# Editing a nanobody against a Pseudomonas Mov34/MPN/PAD-1 family protein

A histidine at the end of a helix, able both to hydrogen-bond and to offer a flat ring, marked the site we will look at. It belonged to our target, a Mov34/MPN/PAD-1 family protein from Pseudomonas, possibly a single domain of it.

Target sequence: MQYKTMMTEGGTLVILPTTLINELEKQKQLNPRDMESGGIIIGKRRSSNMEVVAITTPQLKDKRSRCRFDRKEFGHATILGQYWNQSNGEDNYLGEWHTHPEDFPTPSPTDLSTWKAMSSEHGIPLLAVIIGRVKNYYTIVSRSQFYRLKEIA

Starting nanobody: QVQLQESGGGLVQAGGSLRLTCALSERLPSSFTLGWFRQPPGKEREFVASLTLSSGRTHYTDSVKGRFTISRDNAENTLYLQMNSLKTEDTAVYYCAAKLFGGRFSTDSVDYWGQGTQVTVSS

Co-folded model of the target and the binder:
């Protein structure tokens, strides 16, 4: 229905549905003992642009009494496989998201090194998102370089 | 959903060669890394080699560099491990593995495992 459009200085566009932004916002680290939240971002590549379709969220360990097969079905890879198959290969991995307990997050040195390694290993541009308590941080990682995304609509 | 099936294991003399094959029951998105792990007798499962589908990049554990080669056949949906100059310490159950890209390719990060194939290297 509604969506947020983000752009790099170079003109790369990322389109995020507001429903997914609301899902990400629910993952904020509000409780001191909550684990860091995170997942993958799924969607379509349109040339250099990205249309986000879905996100995944962490799996809970409190389901340990269930069979091992059920855990595999609800993992990040399983969810991606479902979107990929149902979209005939159009919906694919775009990148990852996670939370910081800060109001105005910036990537940690670990975040930066991890994203550089992922971009280098994967060989295509990746979307990286940090969900903060007040504002979020959005970037494209390509060829070990970072391209900050800014909201334009 | 995807199933991984290894074959090509067996008994071989030290200095010999084997080629392991891993058949995937269906194609995986290019965002996956495929690889091989092994479990020597009485030891934990350990990384051997990996191949990232989107880039073709490969990695090897130090003890197998120059002797083992990981490769794939996209048309046959098959992963290979060519093992040359085999040593008795290469004796292990070898497992095909697949993981969604991200983080280290370690036993904790693997999303799909094969059932394993025994490789035994005699002196």
């Amino acid at each position: 229905m509604q969506y947020k459009t983000m752009m790099t200085e170079g003109g790369t566009l990322v389109i995020l549905p507001t429903t997914l932004i609301n899902e990400l916002e629910k993952q904020k680290q509000l409780n001191p003992r909550d684990m860091e939240s995170g997942g993958i971002i799924i969607g379509k590549r349109r040339s250099s642009n990205m249309e986000v379709v879905a996100i995944t969220t962490p799996q809970l360990k409190d389901k340990r009494s269930r069979c091992r097969f059920d855990r595999k079905e609800f993992g990040h890879a399983t969810i991606l496989g479902q979107y990929w198959n149902q979209s005939n290969g159009e919906d694919n991995y775009l990148g990852e998201w996670h939370t910081h307990p800060e109001d105005f997050p910036t990537p940690s040195p670990t975040d930066l090194s991890t994203w550089k390694a992922m971009s280098s290993e994967h060989g295509i541009p990746l979307l990286a998102v940090i969900i903060g308590r007040v504002k979020n941080y959005y970037t494209i990682v390509s060829r070990s370089q970072f391209y900050r995304l800014k909201e334009i609509a | 959903q995807v199933q991984l099936q290894e074959s090509g294991g067996g008994l071989v003399q030290a200095g010999g060669s084997l080629r392991l094959t891993c058949a995937l029951s269906e194609r995986l998105p290019s965002s996956f890394t495929l690889g091989w792990f092994r479990q020597p007798p009485g030891k934990e499962r350990e990384f051997v080699a990996s191949l990232t589908l989107s880039s073709g990049r490969t990695h090897y554990t130090d003890s197998v560099k120059g002797r083992f080669t990981i490769s794939r056949d996209n048309a046959e949906n098959t992963l290979y491990l060519q093992m040359n100059s085999l040593k008795t310490e290469d004796t292990a159950v070898y497992y095909c593995a697949a993981k969604l890209f991200g983080g280290r390719f370690s036993t904790d990060s693997v999303d799909y495992w094969g059932q394993g194939t025994q490789v035994t290297v005699s002196s």

Every structure here was computed, and every binding outcome was inferred from those models rather than measured. Numbering runs sequentially along each chain, without an antibody scheme. Each variant was compared with the parent sequence, the best design up to that point.

## p.Leu100Glu

We began in the binder's CDR3, where Leu100 nestled among target Ile40, His76, Ala77, Leu80 and Tyr93. With glutamate there, computed binding went down sharply. No reliable pose emerged, probably because burying a charge in these largely hydrophobic surroundings was too costly.

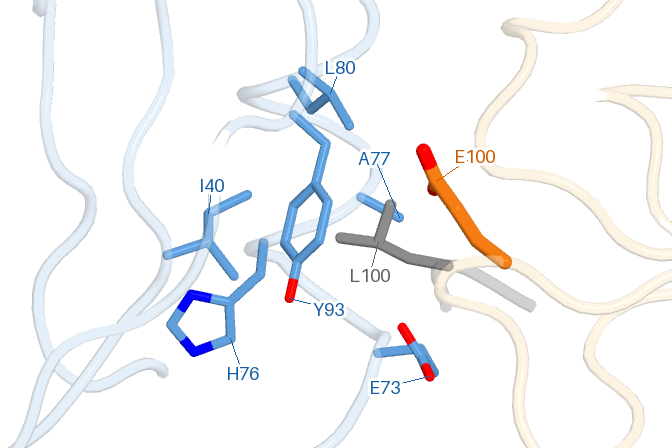
Close-up of p.Leu100Glu near Ile40, Ala77, Leu80 and Tyr93, with the old side chain gray, the new one orange and target residues blue. These views use one predicted model apiece and draw its polar contacts as dashes; a bond that most other predictions lack is treated as absent in the text.

## p.Ser31His

In CDR1, Ser31 hydrogen-bonded to target Asn92 and rested against Tyr93. The histidine variant was expected to be a weaker binder. Yet it kept both interactions and reached target Ile124, so the contacts did not explain the loss.

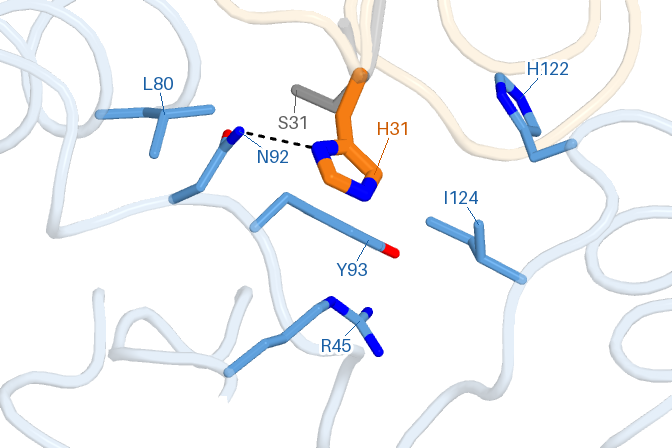
The p.Ser31His edit with target Asn92, Tyr93 and Ile124.

## p.Pro29Tyr

Nearby, the binder's Pro29 leaned on target Trp84. Tyrosine brought computed binding down. It touched target Leu80, Gly81 and Trp84, but binder Phe32 lost target Ala77 and binder Leu100 lost target Ile40. The larger ring may have unsettled its neighbours.

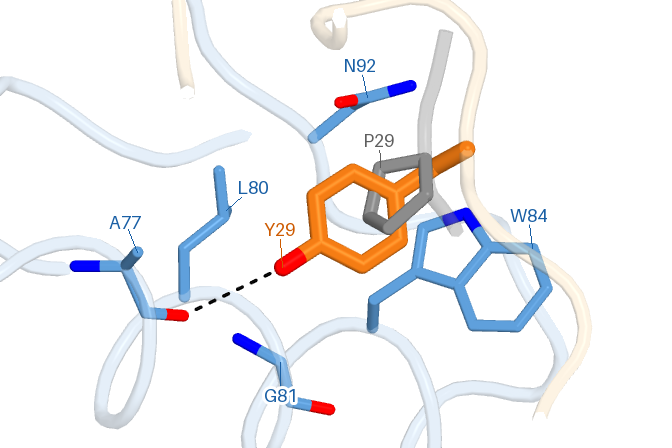
The p.Pro29Tyr edit with target Leu80, Gly81 and Trp84.

## p.Leu100Asn

This edit put an uncharged amide in place of the leucine lying between target Ile40, Leu80 and Tyr93. The variant was expected to be a much weaker binder. Asn100 touched only target Ala77, the pose shifted, and binder Phe101 lost target Met118. Even without charge, a polar group seemed a poor match here.

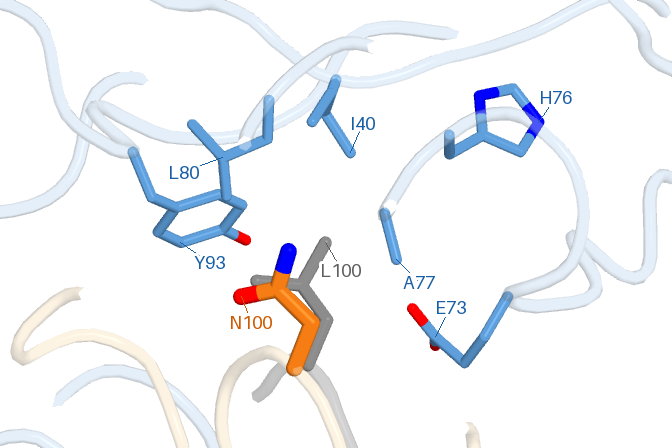
The p.Leu100Asn edit with target Ile40, Ala77, Leu80 and Tyr93.

## p.Thr52Asn

In CDR2, Thr52 lay against target Glu121 and hydrogen-bonded to it. With asparagine, computed binding stayed about level, and the parent sequence was kept. Asn52 only grazed target Glu121 and His122, while binder Ser30 gained a hydrogen bond to target Asn92, perhaps compensating.

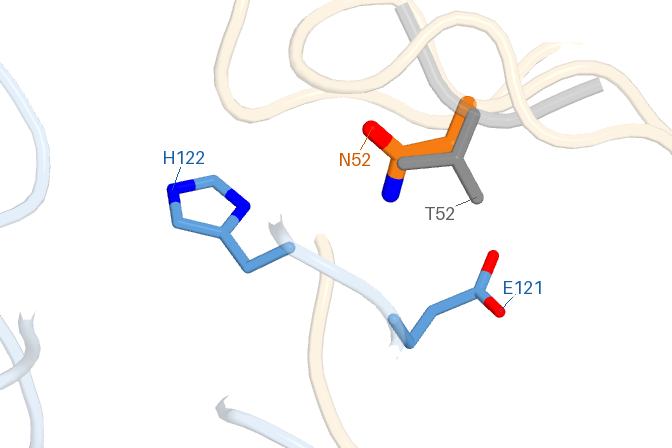
The p.Thr52Asn edit with target Glu121 and His122.

## p.Ser54Leu + p.His59Thr + p.Tyr112Glu

In CDR2, Ser54 hydrogen-bonded to target His122 and His59 to target Glu121; in CDR3, Tyr112 touched target Ala77. When all three were replaced, computed binding went down steeply. The model found no trustworthy pose. Lost hydrogen bonds or the added charge could have been responsible, but no edit could be singled out.

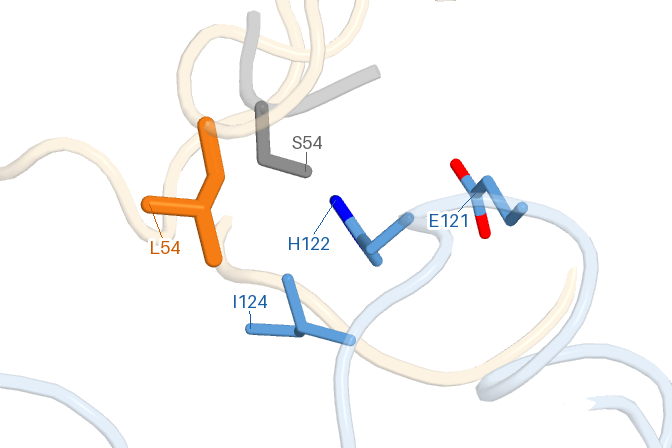
The p.Ser54Leu edit with target Glu121, His122 and Ile124.

## p.Phe101His

CDR3's Phe101 sat against target Met118, His122 and Leu126. Histidine left computed binding essentially unchanged and was not retained. It kept those partners, added target Tyr93 and hydrogen-bonded to His122, which may have offset its lower hydrophobicity.

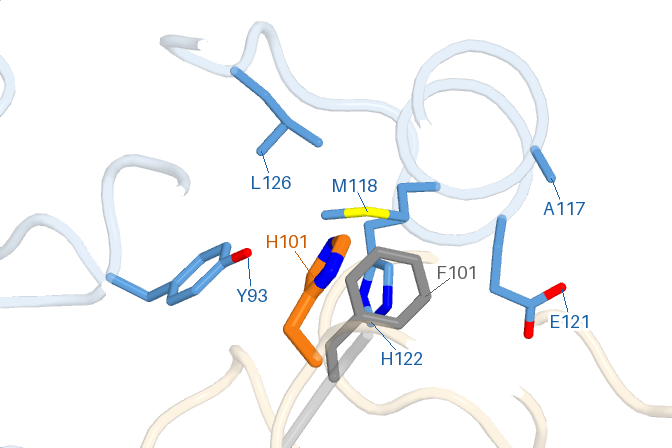
The p.Phe101His edit with target Tyr93, Met118, His122 and Leu126.

## p.Leu100His

Histidine next replaced binder Leu100, the residue spanning target Ile40, His76, Ala77, Leu80 and Tyr93. A far weaker binder was expected. The ring reached only Ala77 and Leu80. Binder Lys99 gained a salt bridge to target Glu73, but binder Asp111 came near that same negative charge. As with glutamate and asparagine, polarity was the likely problem.

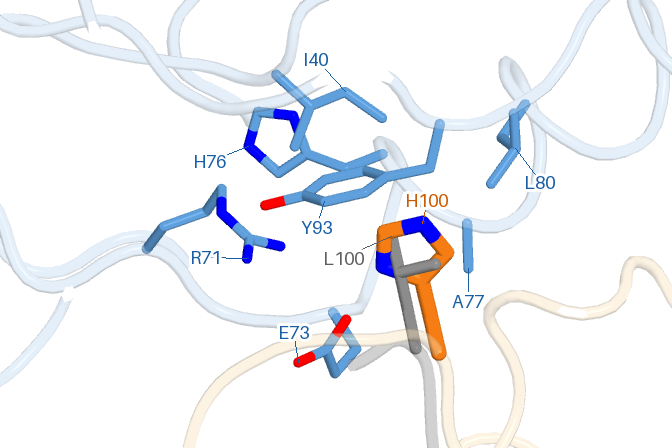
The p.Leu100His edit with target Glu73, Ala77, Leu80 and Tyr93.

## p.Ser30Thr

CDR1's Ser30 just brushed target Asn92. The threonine variant was expected to bind about as well, so the parent sequence stood. Thr30 hydrogen-bonded to Asn92, but such a bond may do little more than replace one with water.

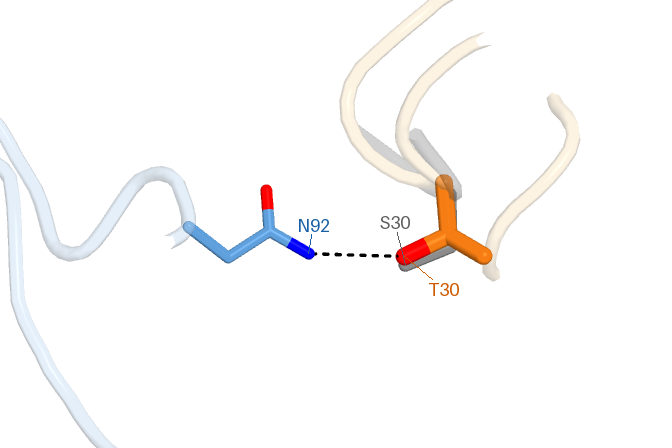
The p.Ser30Thr edit with target Asn92.

## p.Gly103Ile

CDR3's Gly103 had no lasting contact with the target. With isoleucine, computed binding went up, and this variant became the parent sequence. Ile103 lay against target Ala117 and Met118, and the backbone of binder Gly102 gained a hydrogen bond to target His122. The branched side chain probably covered hydrophobic helix surface that glycine had left bare.

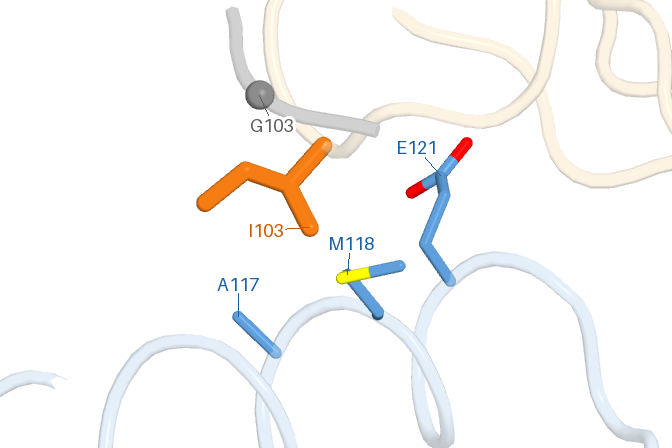
The p.Gly103Ile edit with target Ala117 and Met118, the old binder laid onto the new pose.

## p.Glu26Leu

At the edge of CDR1, Glu26 skimmed target Asn85. Leucine was expected to make a weaker binder. It found no regular partner, and so small a change in contacts left the reason unclear.

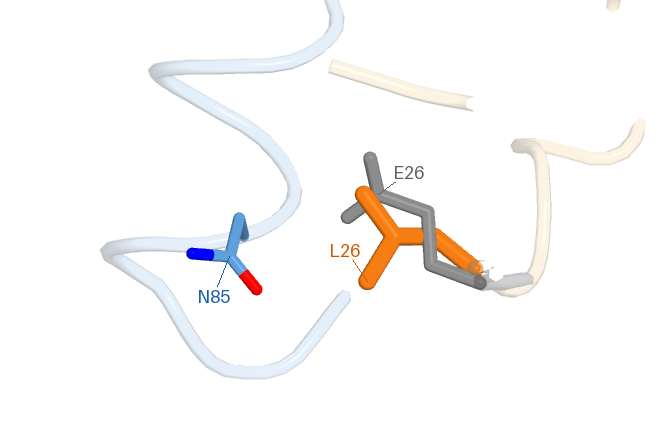
The p.Glu26Leu edit with target Asn85.

## p.Phe101Met

Binder Phe101 now touched target Tyr93, Met118, His122, Ile124 and Leu126, and its backbone hydrogen-bonded to Arg71. Computed binding held steady with methionine, and the parent sequence stayed. Met101 kept Tyr93, Met118 and His122, suggesting that an aromatic ring was dispensable.

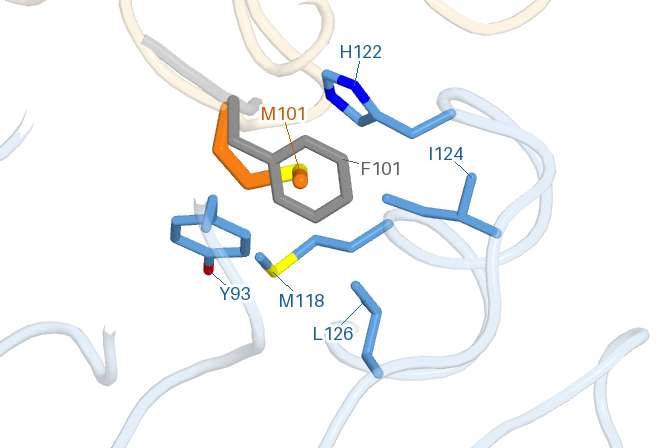
The p.Phe101Met edit with target Tyr93, Met118 and His122.

## p.Arg27Phe + p.Ser31Arg + p.Ser54Asp

In CDR1, Arg27 grazed target Trp84 and Ser31 hydrogen-bonded to target Asn92; CDR2's Ser54 bonded to both the backbone and side chain of target His122. The combined variant was expected to be a much weaker binder. Phe27 settled against Trp84, but Arg31 gave up the Asn92 bond for one to the target's Tyr93 backbone and approached the positive target Arg45. Asp54 lost the His122 backbone bond. Repulsion and lost bonds were plausible causes, though the edits were not separated.

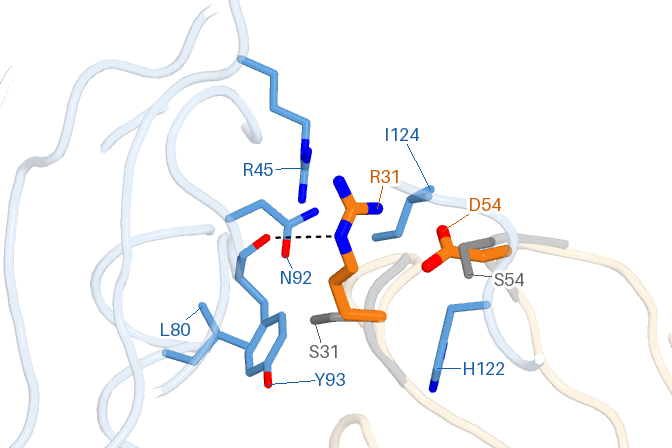
The p.Ser31Arg and p.Ser54Asp edits with target Arg45, Asn92, Tyr93 and His122.

## p.Ser55Asn

CDR2's Ser55 hydrogen-bonded to the backbone of target Glu121 and touched His122. Under asparagine, computed binding went down. Asn55 bonded to both residues' backbones, but binder Thr52 no longer rested against Glu121, and binder Leu100 traded target His76 for Tyr93. The longer side chain may have nudged the fit.

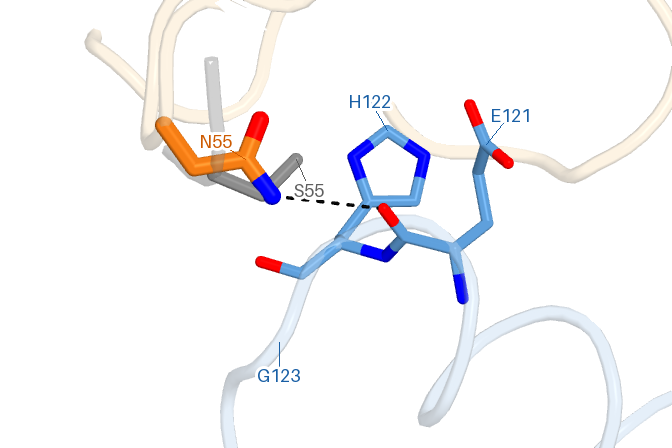
The p.Ser55Asn edit with target Glu121, His122 and Gly123.

## p.Lys99Ser + p.Phe101Met + p.Gly102Ala

In CDR3, Lys99 had no consistent partner, Phe101 occupied the patch around target Met118, and Gly102's backbone bonded to target His122. This variant was expected to be a stronger binder, and all three edits entered the parent sequence. Ser99 remained out of contact, Met101 touched target Tyr93, Met118, His122, Ile124 and Leu126, and Ala102 kept the backbone bond. Alanine may have stiffened the loop. Methionine alone had been neutral, but the gain could not be assigned to any one edit.

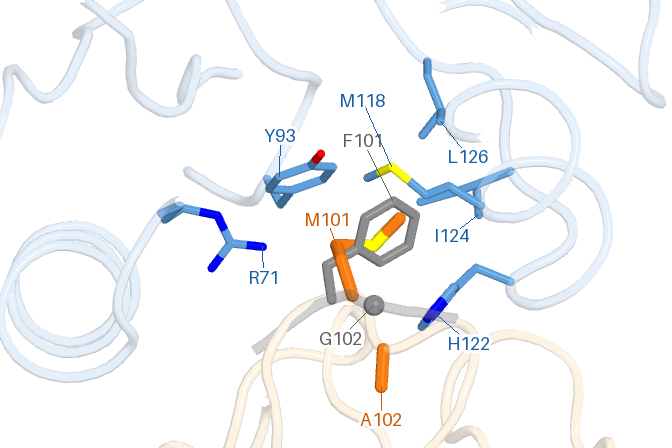
The p.Phe101Met and p.Gly102Ala edits with target Tyr93, Met118, His122 and Ile124.

## p.Phe105Met

Farther along CDR3, Phe105 made no persistent contact with the target. Methionine sent computed binding up and was carried forward. It too stayed clear of the target, and binder Met101 lost target Leu126, so the contacts offered no explanation.

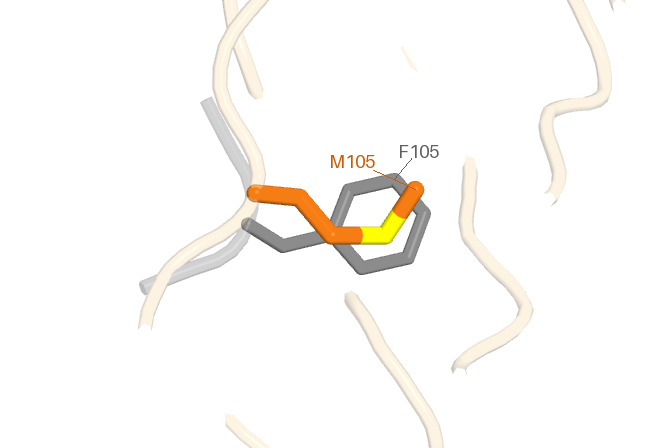
Close-up of p.Phe105Met, with no target residue near enough to be drawn.

## What the predictions favored

That last variant was the best overall, carrying p.Lys99Ser + p.Phe101Met + p.Gly102Ala + p.Gly103Ile + p.Phe105Met, all in CDR3. Its interface was modelled with confidence, and it was expected to be a far stronger binder than the starting nanobody.

Final sequence: QVQLQESGGGLVQAGGSLRLTCALSERLPSSFTLGWFRQPPGKEREFVASLTLSSGRTHYTDSVKGRFTISRDNAENTLYLQMNSLKTEDTAVYYCAASLMAIRMSTDSVDYWGQGTQVTVSS

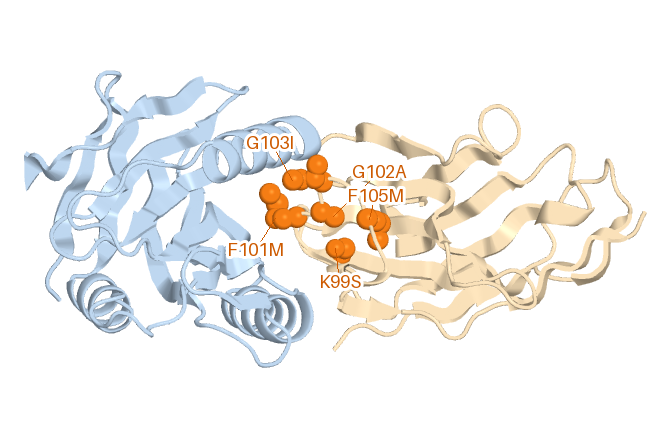
The whole final complex, with the target pale blue, the binder pale orange and side chains differing from the start as orange spheres.

The predictions favored a hydrophobic CDR3 core: leucine at binder position 100 against target Ala77 and Leu80, and isoleucine at 103 over target Ala117 and Met118. Binder position 101, beside target Tyr93, Met118 and His122, accepted phenylalanine, histidine or methionine, while the backbone at 102 bonded to His122.

Around that core, they favored keeping the binder's Ser54 and Ser55 as small hydrogen-bonding partners for the backbone of target Glu121 and His122, with binder His59 bonding to Glu121. In CDR1, they favored Pro29 against target Trp84 and Ser31 at target Asn92.

They argued against polar or charged residues at binder position 100, larger side chains at 29, 31 and 55, leucine at 26 and, less certainly, positive charge near target Arg45. Extra hydrogen bonds alone did not ensure better computed binding; the clearest gain came from covering unused hydrophobic surface on the target.